# Side-chain swaps in a minibinder for Cas2

The target is the CRISPR-associated endoribonuclease Cas2 from Thermovibrio ammonificans: MMYLITYDISNDKTRTKVADILEKFGKRVQFSCFEVECTEKELSELFKRIDKLINKQTDHVIAYPLTKNSLKGETAICGKREEKTPPM

The starting design is a 90-residue minibinder: GVKIHKVAFNKSGDRSQMVIFYEADGEDYTLVLRYNPSYSSPEYKRDLRRDVLFVEANPELREAVKRYSSRLYRRLMEIVRKAKKLLGLQ

Structure prediction before any mutation:
Amino acid sequence: MMYLITYDISNDKTRTKVADILEKFGKRVQFSCFEVECTEKELSELFKRIDKLINKQTDHVIAYPLTKNSLKGETAICGKREEKTPPM
Amino acid sequence: GVKIHKVAFNKSGDRSQMVIFYEADGEDYTLVLRYNPSYSSPEYKRDLRRDVLFVEANPELREAVKRYSSRLYRRLMEIVRKAKKLLGLQ
């Protein structure tokens, strides 16, 4: 499944470490934002690694499924996703 | 037209992030707006400028967000205002 992973990490060294991990799994699409194709199990393992690095009181890392599934305003969006940002 | 599928908003102190999942002309798009005044990298500012200008140039998107939630629309416009100040755009 394709995921959009966004993060807001205060410490510069921690933010760089998280980016380095994510670059091995997917493609950066903007500052602190990656598209990653992986299984739910791989996503869980990835987030366990990231969780050990961040300050849970100030930082957050969020994965959004890129599937079109918005029946009740849930988080998932179903369908094809462009790998690029919207045209300017 | 623009159809909003979902808007996610997260705020922590001075930092805020909005992710807008939307459809335009049968295609799906994702817009990520992140305001963090402590970020100084040229890459961050370039991405933020692009996205802020896109929101300002897209009244149909702004109206779609407003119809979806007036509260999230106010948050979107707050991010845009703060981002413009950070970028030196007025």

The site centers on the target's strands, which present Thr6, Asp8, Gln30, Ile62 and Tyr64, with Phe31 on an adjoining loop. Every structure and outcome here is a model's prediction, plausible but untested by experiment. Each variant is made from, and compared with, the best design so far, called the baseline.

## A8P, N10L and D51N

In the starting binder, loop residue Ala8 rests against the target's Tyr64, Asn10 on strand 2 hydrogen-bonds to that tyrosine, and Asp51 on helix 1 grazes the target's Gln30. Are A8P, N10L and D51N together neutral for binding?

No, they are predicted to be beneficial, and this variant becomes the baseline. In a shifted pose, Pro8 keeps the Tyr64 contact, Leu10 meets the target's Ile62, and Asn51 hydrogen-bonds to Gln30. Both the nonpolar pairing and the new bond may help, but their shares cannot be separated.

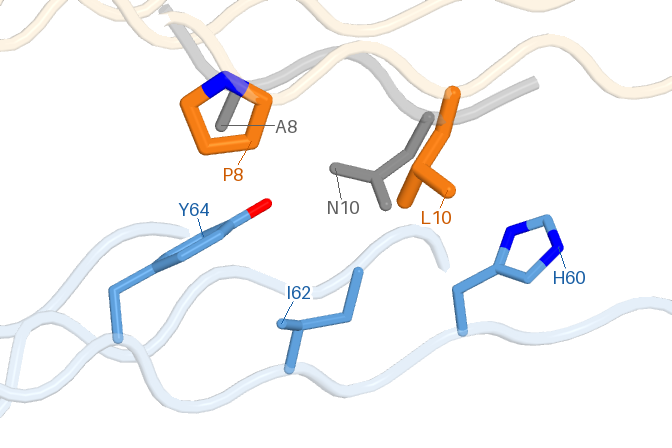
N10L and A8P near the target's His60, Ile62 and Tyr64, with old side chains gray, new ones orange and target residues blue. Each close-up shows one of several predicted models, with close polar atoms joined by dashes; the text follows the consensus of the predictions, so the two can differ.

## F21W

The binder's Phe21, on strand 3, lies against the target's Tyr64 and Leu66. Does F21W help or hurt?

It hurts badly in the model. Trp21 reaches Leu66 and Thr67 but leaves Tyr64, and the binder's Arg34 loses contacts with the target's Phe31 and Ser32. The larger ring probably cannot fit without displacing the binder.

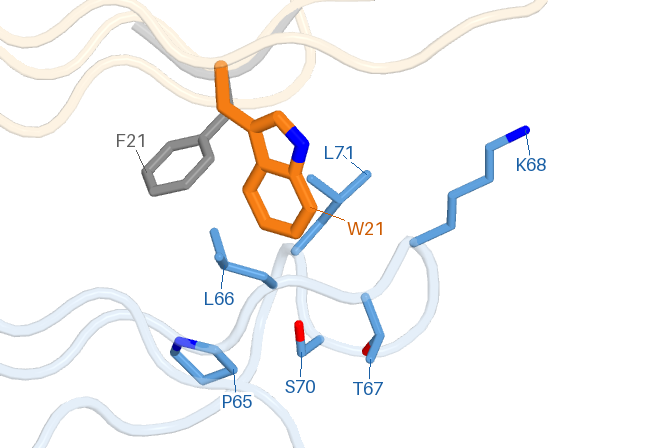
F21W beside the target's Leu66, Thr67 and Leu71.

## R15M, Q17E and Y39K

On the binder's strand 3, Arg15 forms a salt bridge with the target's Asp8 and bonds to its Thr58 backbone, while Gln17 hydrogen-bonds to its Thr6 and Tyr64. The binder's loop residue Tyr39 bonds to Asp8 and the Ile9 backbone and leans on the target's Arg15 and Phe31. Suppose we need a binder at least as good as the baseline: does R15M with Q17E and Y39K clear that bar?

No, it is predicted to fall short. Glu17 keeps both bonds, but Met15 gives up the salt bridge and touches the target's His60 instead. Lys39 pairs with Asp8, yet brings positive charge close to the target's Arg15. Either the lost bridge or that repulsion could contribute.

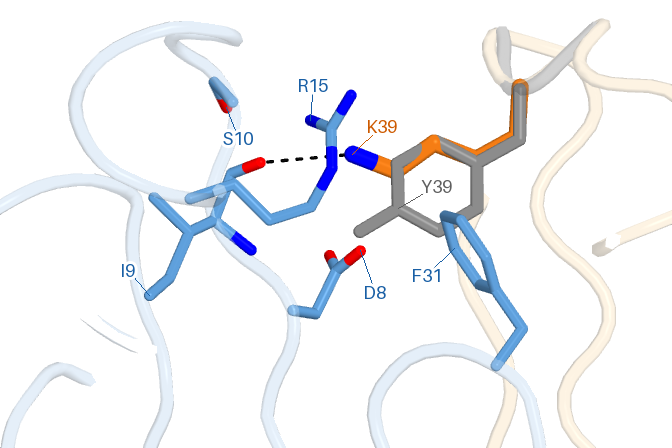
Y39K among the target's Asp8, Ile9, Arg15 and Phe31.

## D47E

The binder's Asp47, on helix 1, touches the target's Gln30 and hydrogen-bonds to its Phe31 backbone. Does D47E strengthen binding?

No, predicted binding gets weaker. Glu47 still touches Gln30, but the backbone bond is gone, as is the one from the binder's Arg34 to Phe31. The charge is unchanged, so the extra length likely misplaces the carboxylate.

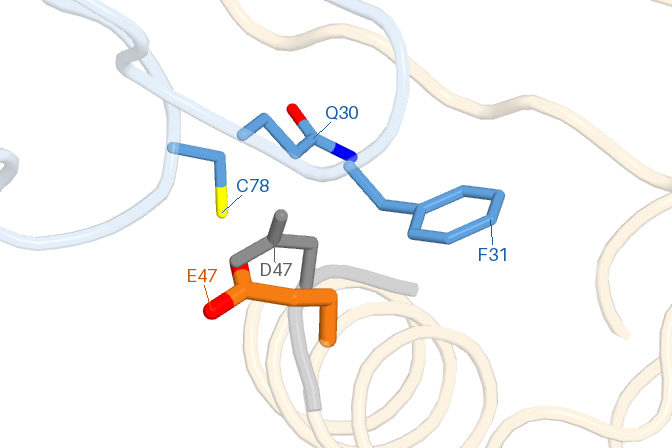
D47E next to the target's Gln30 and Phe31.

## Y39F

The binder's Tyr39 offers hydrogen bonds to the target's Asp8 and Ile9, and a ring to its Arg15 and Phe31. Would Y39F loosen the binder's grip?

No, the modelled grip stays about the same, and the baseline stands. Phe39 loses both bonds but sits against Asp8 and Phe31, suggesting that the ring matters more than the hydroxyl.

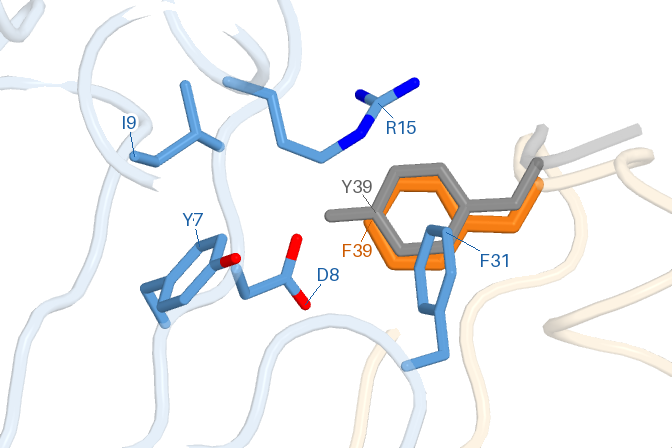
Y39F with the target's Asp8, Ile9, Arg15 and Phe31.

## R50A

The binder's Arg50, on helix 1, only brushes the target's Gln30. Would the R50A variant bind less well than the baseline?

No, it is expected to bind about as well, and the baseline is unchanged. Ala50 makes no lasting contact, so the arginine apparently contributes little.

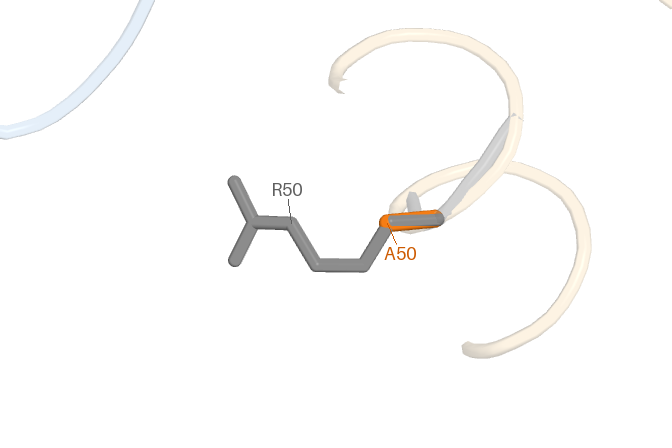
R50A, with no target residue close enough to draw.

## V32I

The binder's Val32, on strand 4, rests on the target's Gln30. Is V32I a neutral change?

Yes, it is neutral in the prediction, so valine stays. Ile32 also reaches the target's Leu4 and Cys33, while the binder's Arg34 slips off the target's Ser32. More contact at one position need not improve the whole interface.

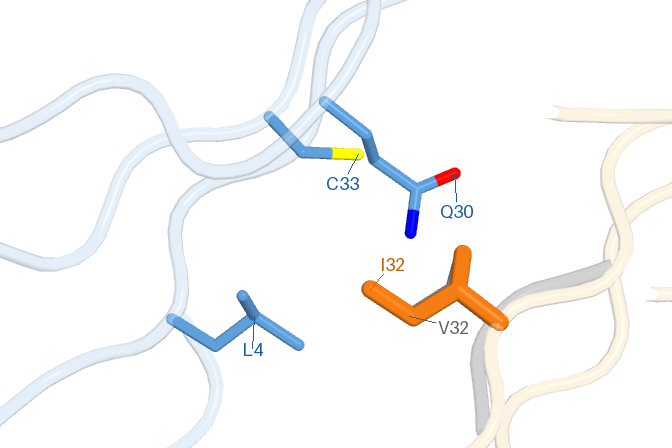
V32I facing the target's Leu4, Gln30 and Cys33.

## F21M, Y44W and A57L

The binder's Phe21 spans the target's Tyr64 and Leu66. On helix 1, Tyr44 meets the target's Phe31, and Ala57 has no regular partner. Do F21M, Y44W and A57L help or hurt?

They hurt predicted binding severely. Met21 retains only Tyr64, Trp44 stays on Phe31, and Leu57 finds no partner. The pose moves, and the binder's Arg34 loses its bond to Phe31. Poorer coverage at position 21 is one possible cause, though no swap is isolated.

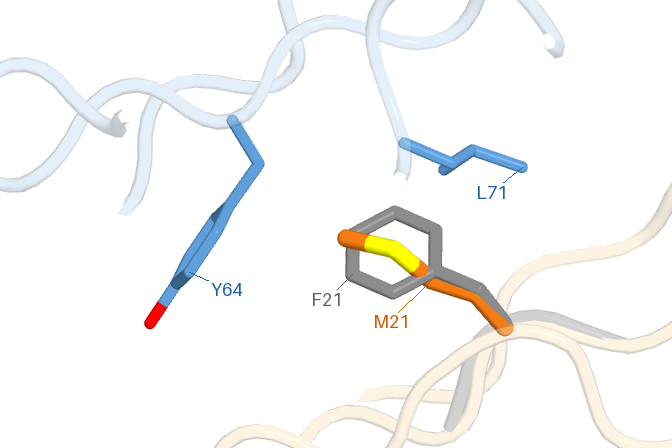
F21M near the target's Tyr64 and Leu71.

## E43M

The binder's Glu43, on helix 1, makes glancing contact with the target's Phe31. Does E43M at least match the baseline?

Yes, it is predicted to surpass it, and becomes the new baseline. Met43 settles against the target's Arg28 and Phe31, and the binder's Ser41 also reaches Phe31. A flexible, nonpolar chain probably suits that ring and the arginine's hydrocarbon stem better than a carboxylate does.

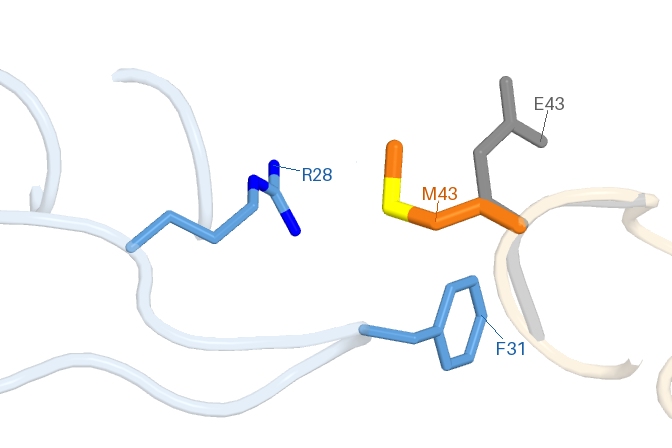
E43M against the target's Arg28 and Phe31.

## R34L

In this baseline, the binder's Arg34, on strand 4, hydrogen-bonds to the target's Phe31 backbone. Does R34L strengthen binding?

Yes, predicted binding strengthens, and R34L is carried forward. Leu34 gives up the bond and nestles against the target's Asp8. A compact, uncharged residue may be easier to bury here than arginine. This also suggests that the loss of Arg34's bond in earlier variants was more a sign of a disturbed pose than the cause of their decline.

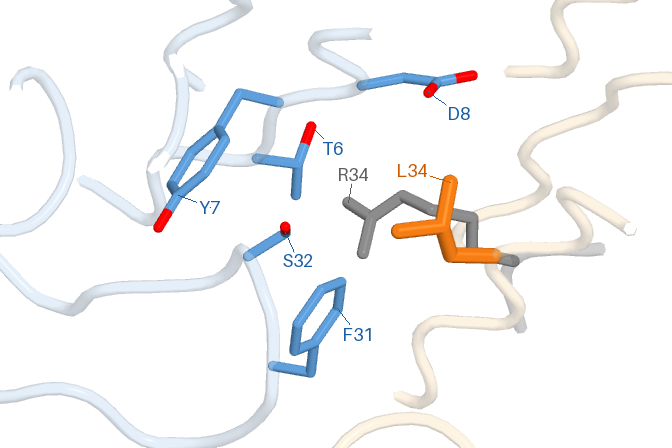
R34L amid the target's Thr6, Asp8, Phe31 and Ser32.

## Y39R, Y44I and R71Y

The binder's Tyr39 and Tyr44 both touch the target's Phe31, with Tyr39 also bonding to Asp8 and Ile9. Arg71, on the binder's helix 3, skims the target's Pro86. Would Y39R, Y44I and R71Y cost the binder some grip?

Yes, the modelled grip loosens greatly. Arg39 forms a salt bridge with Asp8 but leaves Phe31 and approaches the target's like-charged Arg15. Ile44 keeps Phe31, and Tyr71 engages the target's Glu83 and Pro86. The binder's Val32 and Leu34 lose contacts, so gains at the edge may be outweighed by damage at the center.

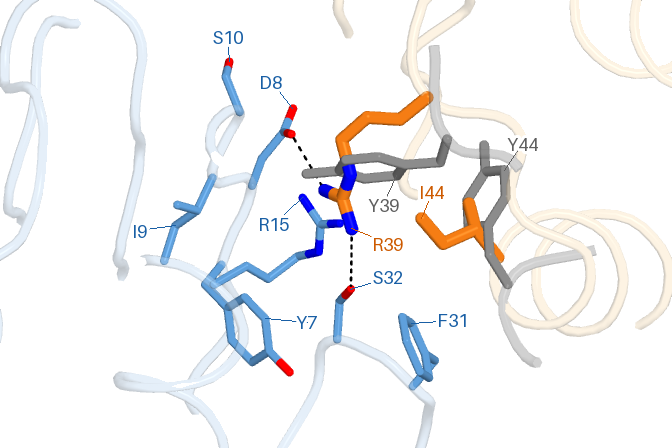
Y39R and Y44I around the target's Asp8, Arg15 and Phe31.

## L10M, R15K and N36E

The binder's Leu10 lies against the target's Ile62 and Arg81. The binder's Arg15 forms its salt bridge with the target's Asp8, to which loop residue Asn36 also hydrogen-bonds. Would a variant with L10M, R15K and N36E bind less well?

Yes, far less well by prediction. The model finds no reliable placement for the binder, so contacts cannot explain the result. An acid introduced beside Asp8 could be repelled, but that is conjecture.

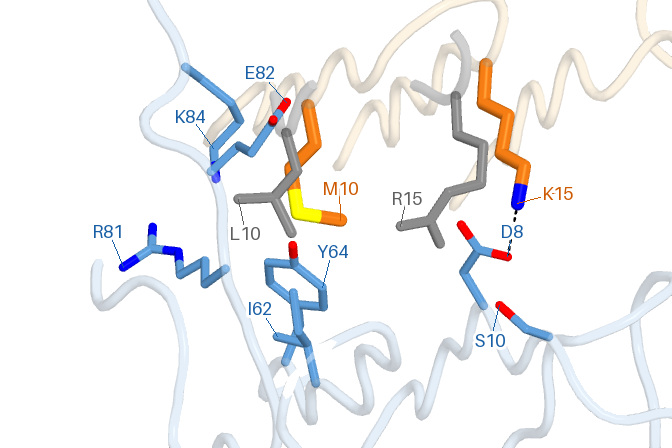
L10M and R15K with the target's Asp8, Ile62 and Arg81.

## R15E

The binder's Arg15 links the target's Asp8 and Thr58 backbone. Is R15E neutral?

No, it is computed to be highly detrimental. The pose shifts and Glu15 holds no stable contact. Reversing the charge likely turns attraction to Asp8 into repulsion, and this lone swap gives the clearest evidence that position 15 matters.

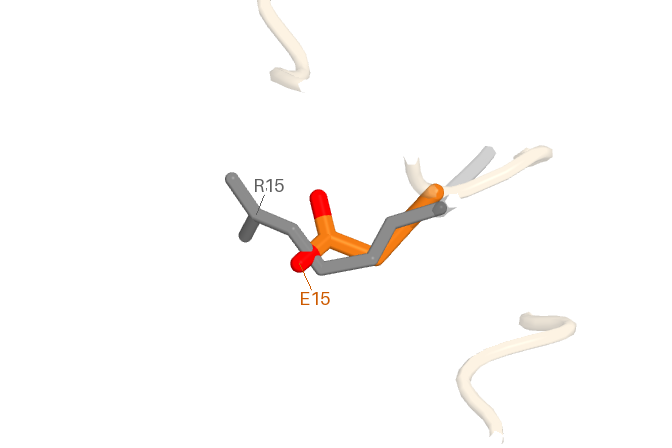
R15E, with no target residue near enough to show.

## R75Y

The binder's Arg75, on helix 3, has only slight contact with the target's Glu83. Does R75Y help or hurt?

Neither, according to the model, and the baseline holds. Tyr75 has no consistent partner, and the binder's Phe21 loses touch with the target's Leu66 at no evident cost. The arginine's charge seems too peripheral to count.

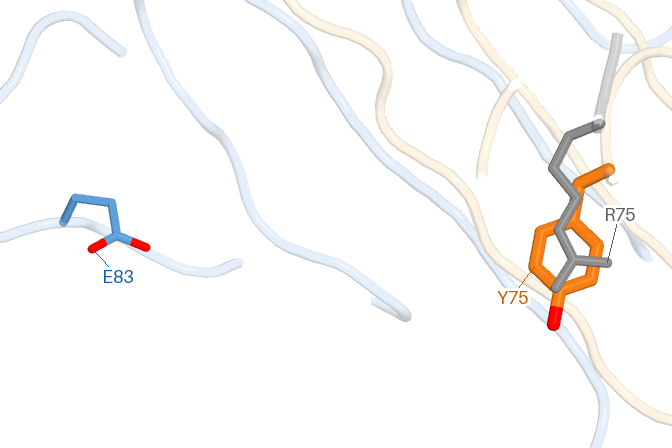
R75Y near the target's Glu83.

## Y68L

The binder's Tyr68, on helix 2, touches Met88 at the end of the target chain. Does Y68L meet the standard set by the baseline?

Yes, it is predicted to match it, without replacing it. Leu68 loses the contact, which was perhaps worth little because chain ends tend to be mobile.

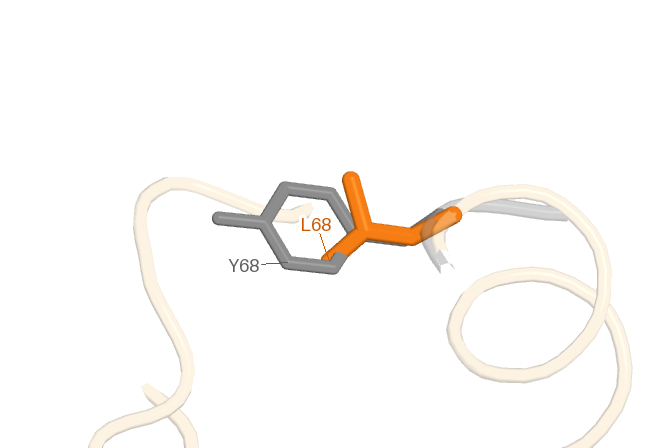
Y68L, with no target residue within drawing range.

## K11R, S12R and R71E

On the binder's strand 2, Lys11 touches the target's Glu83 and Ser12 its Glu82, while the binder's Arg71 grazes Pro86. Do K11R, S12R and R71E strengthen binding?

No, predicted binding stays about the same, and the baseline remains. Arg11 and Glu71 make no persistent contact, and Arg12 bonds to the backbone of the target's Gln57 and Thr58. The changes may offset one another, or each may matter little.

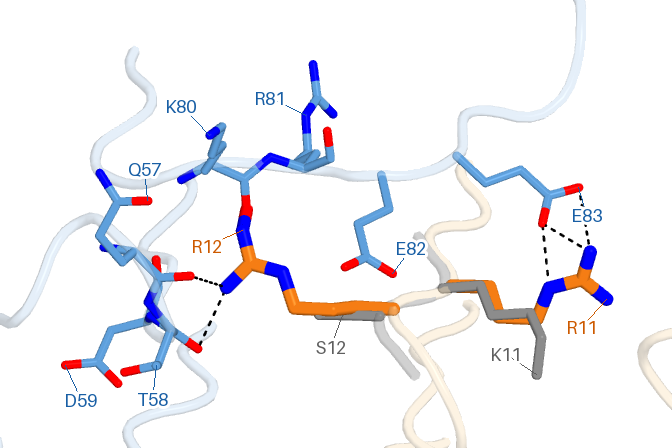
S12R and K11R near the target's Gln57, Thr58, Glu82 and Glu83.

## L10Q, Y39N and R75N

The binder's Leu10 contacts the target's Ile62 and Arg81, Tyr39 engages its Asp8, Ile9, Arg15 and Phe31, and Arg75 brushes its Glu83. With L10Q, Y39N and R75N, would the grip loosen?

Yes, the predicted loss is large. Gln10 keeps only Ile62, Asn39 keeps only Phe31, and Asn75 has no regular contact. The binder's Leu34 also parts from Asp8. Since position 75 tolerated tyrosine, the polar replacements at 10 and 39 are the likelier causes.

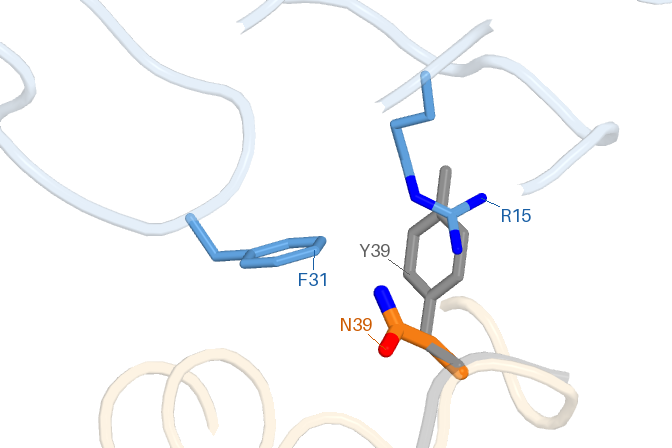
Y39N beside the target's Arg15 and Phe31.

## The resulting design

The best design carries A8P, N10L, D51N, E43M and R34L. It has a confidently modelled interface and is predicted to bind far better than the start.

Its sequence is: GVKIHKVPFLKSGDRSQMVIFYEADGEDYTLVLLYNPSYSSPMYKRDLRRNVLFVEANPELREAVKRYSSRLYRRLMEIVRKAKKLLGLQ

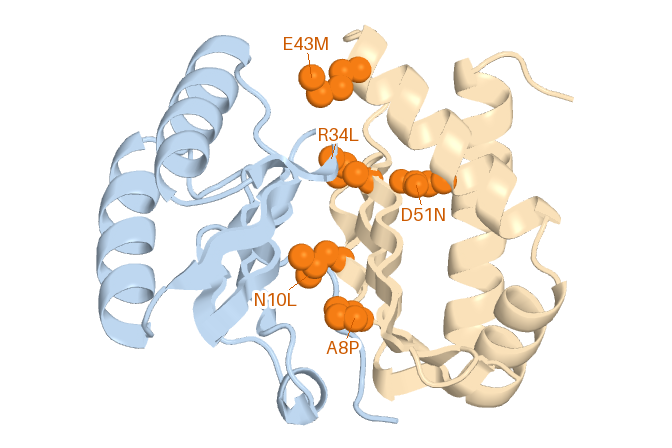
The final complex, with the target pale blue, the binder pale orange and the changed side chains as orange spheres.

## What this target wants

Around the target's Asp8, the predictions favor a binder with arginine at 15, leucine at 34 and an aromatic ring at 39, either tyrosine or phenylalanine. Asn36 adds a hydrogen bond, though it is never changed alone.

Around the target's Gln30 and Phe31, they favor nonpolar methionine at binder position 43, the short aspartate at 47, and valine or isoleucine at 32. Toward the target's Ile62 and Tyr64, they favor phenylalanine at 21. Pro8 and Leu10 here, and Asn51 by Gln30, are supported only as a group.

The predictions argue against an acid at binder position 15 and longer or bulkier replacements such as Glu47 and Trp21. More tentatively, they disfavor positive charge at 39, close to the target's Arg15. Binder positions 50, 68 and 75 tolerate the single swaps tried, with no predicted gain.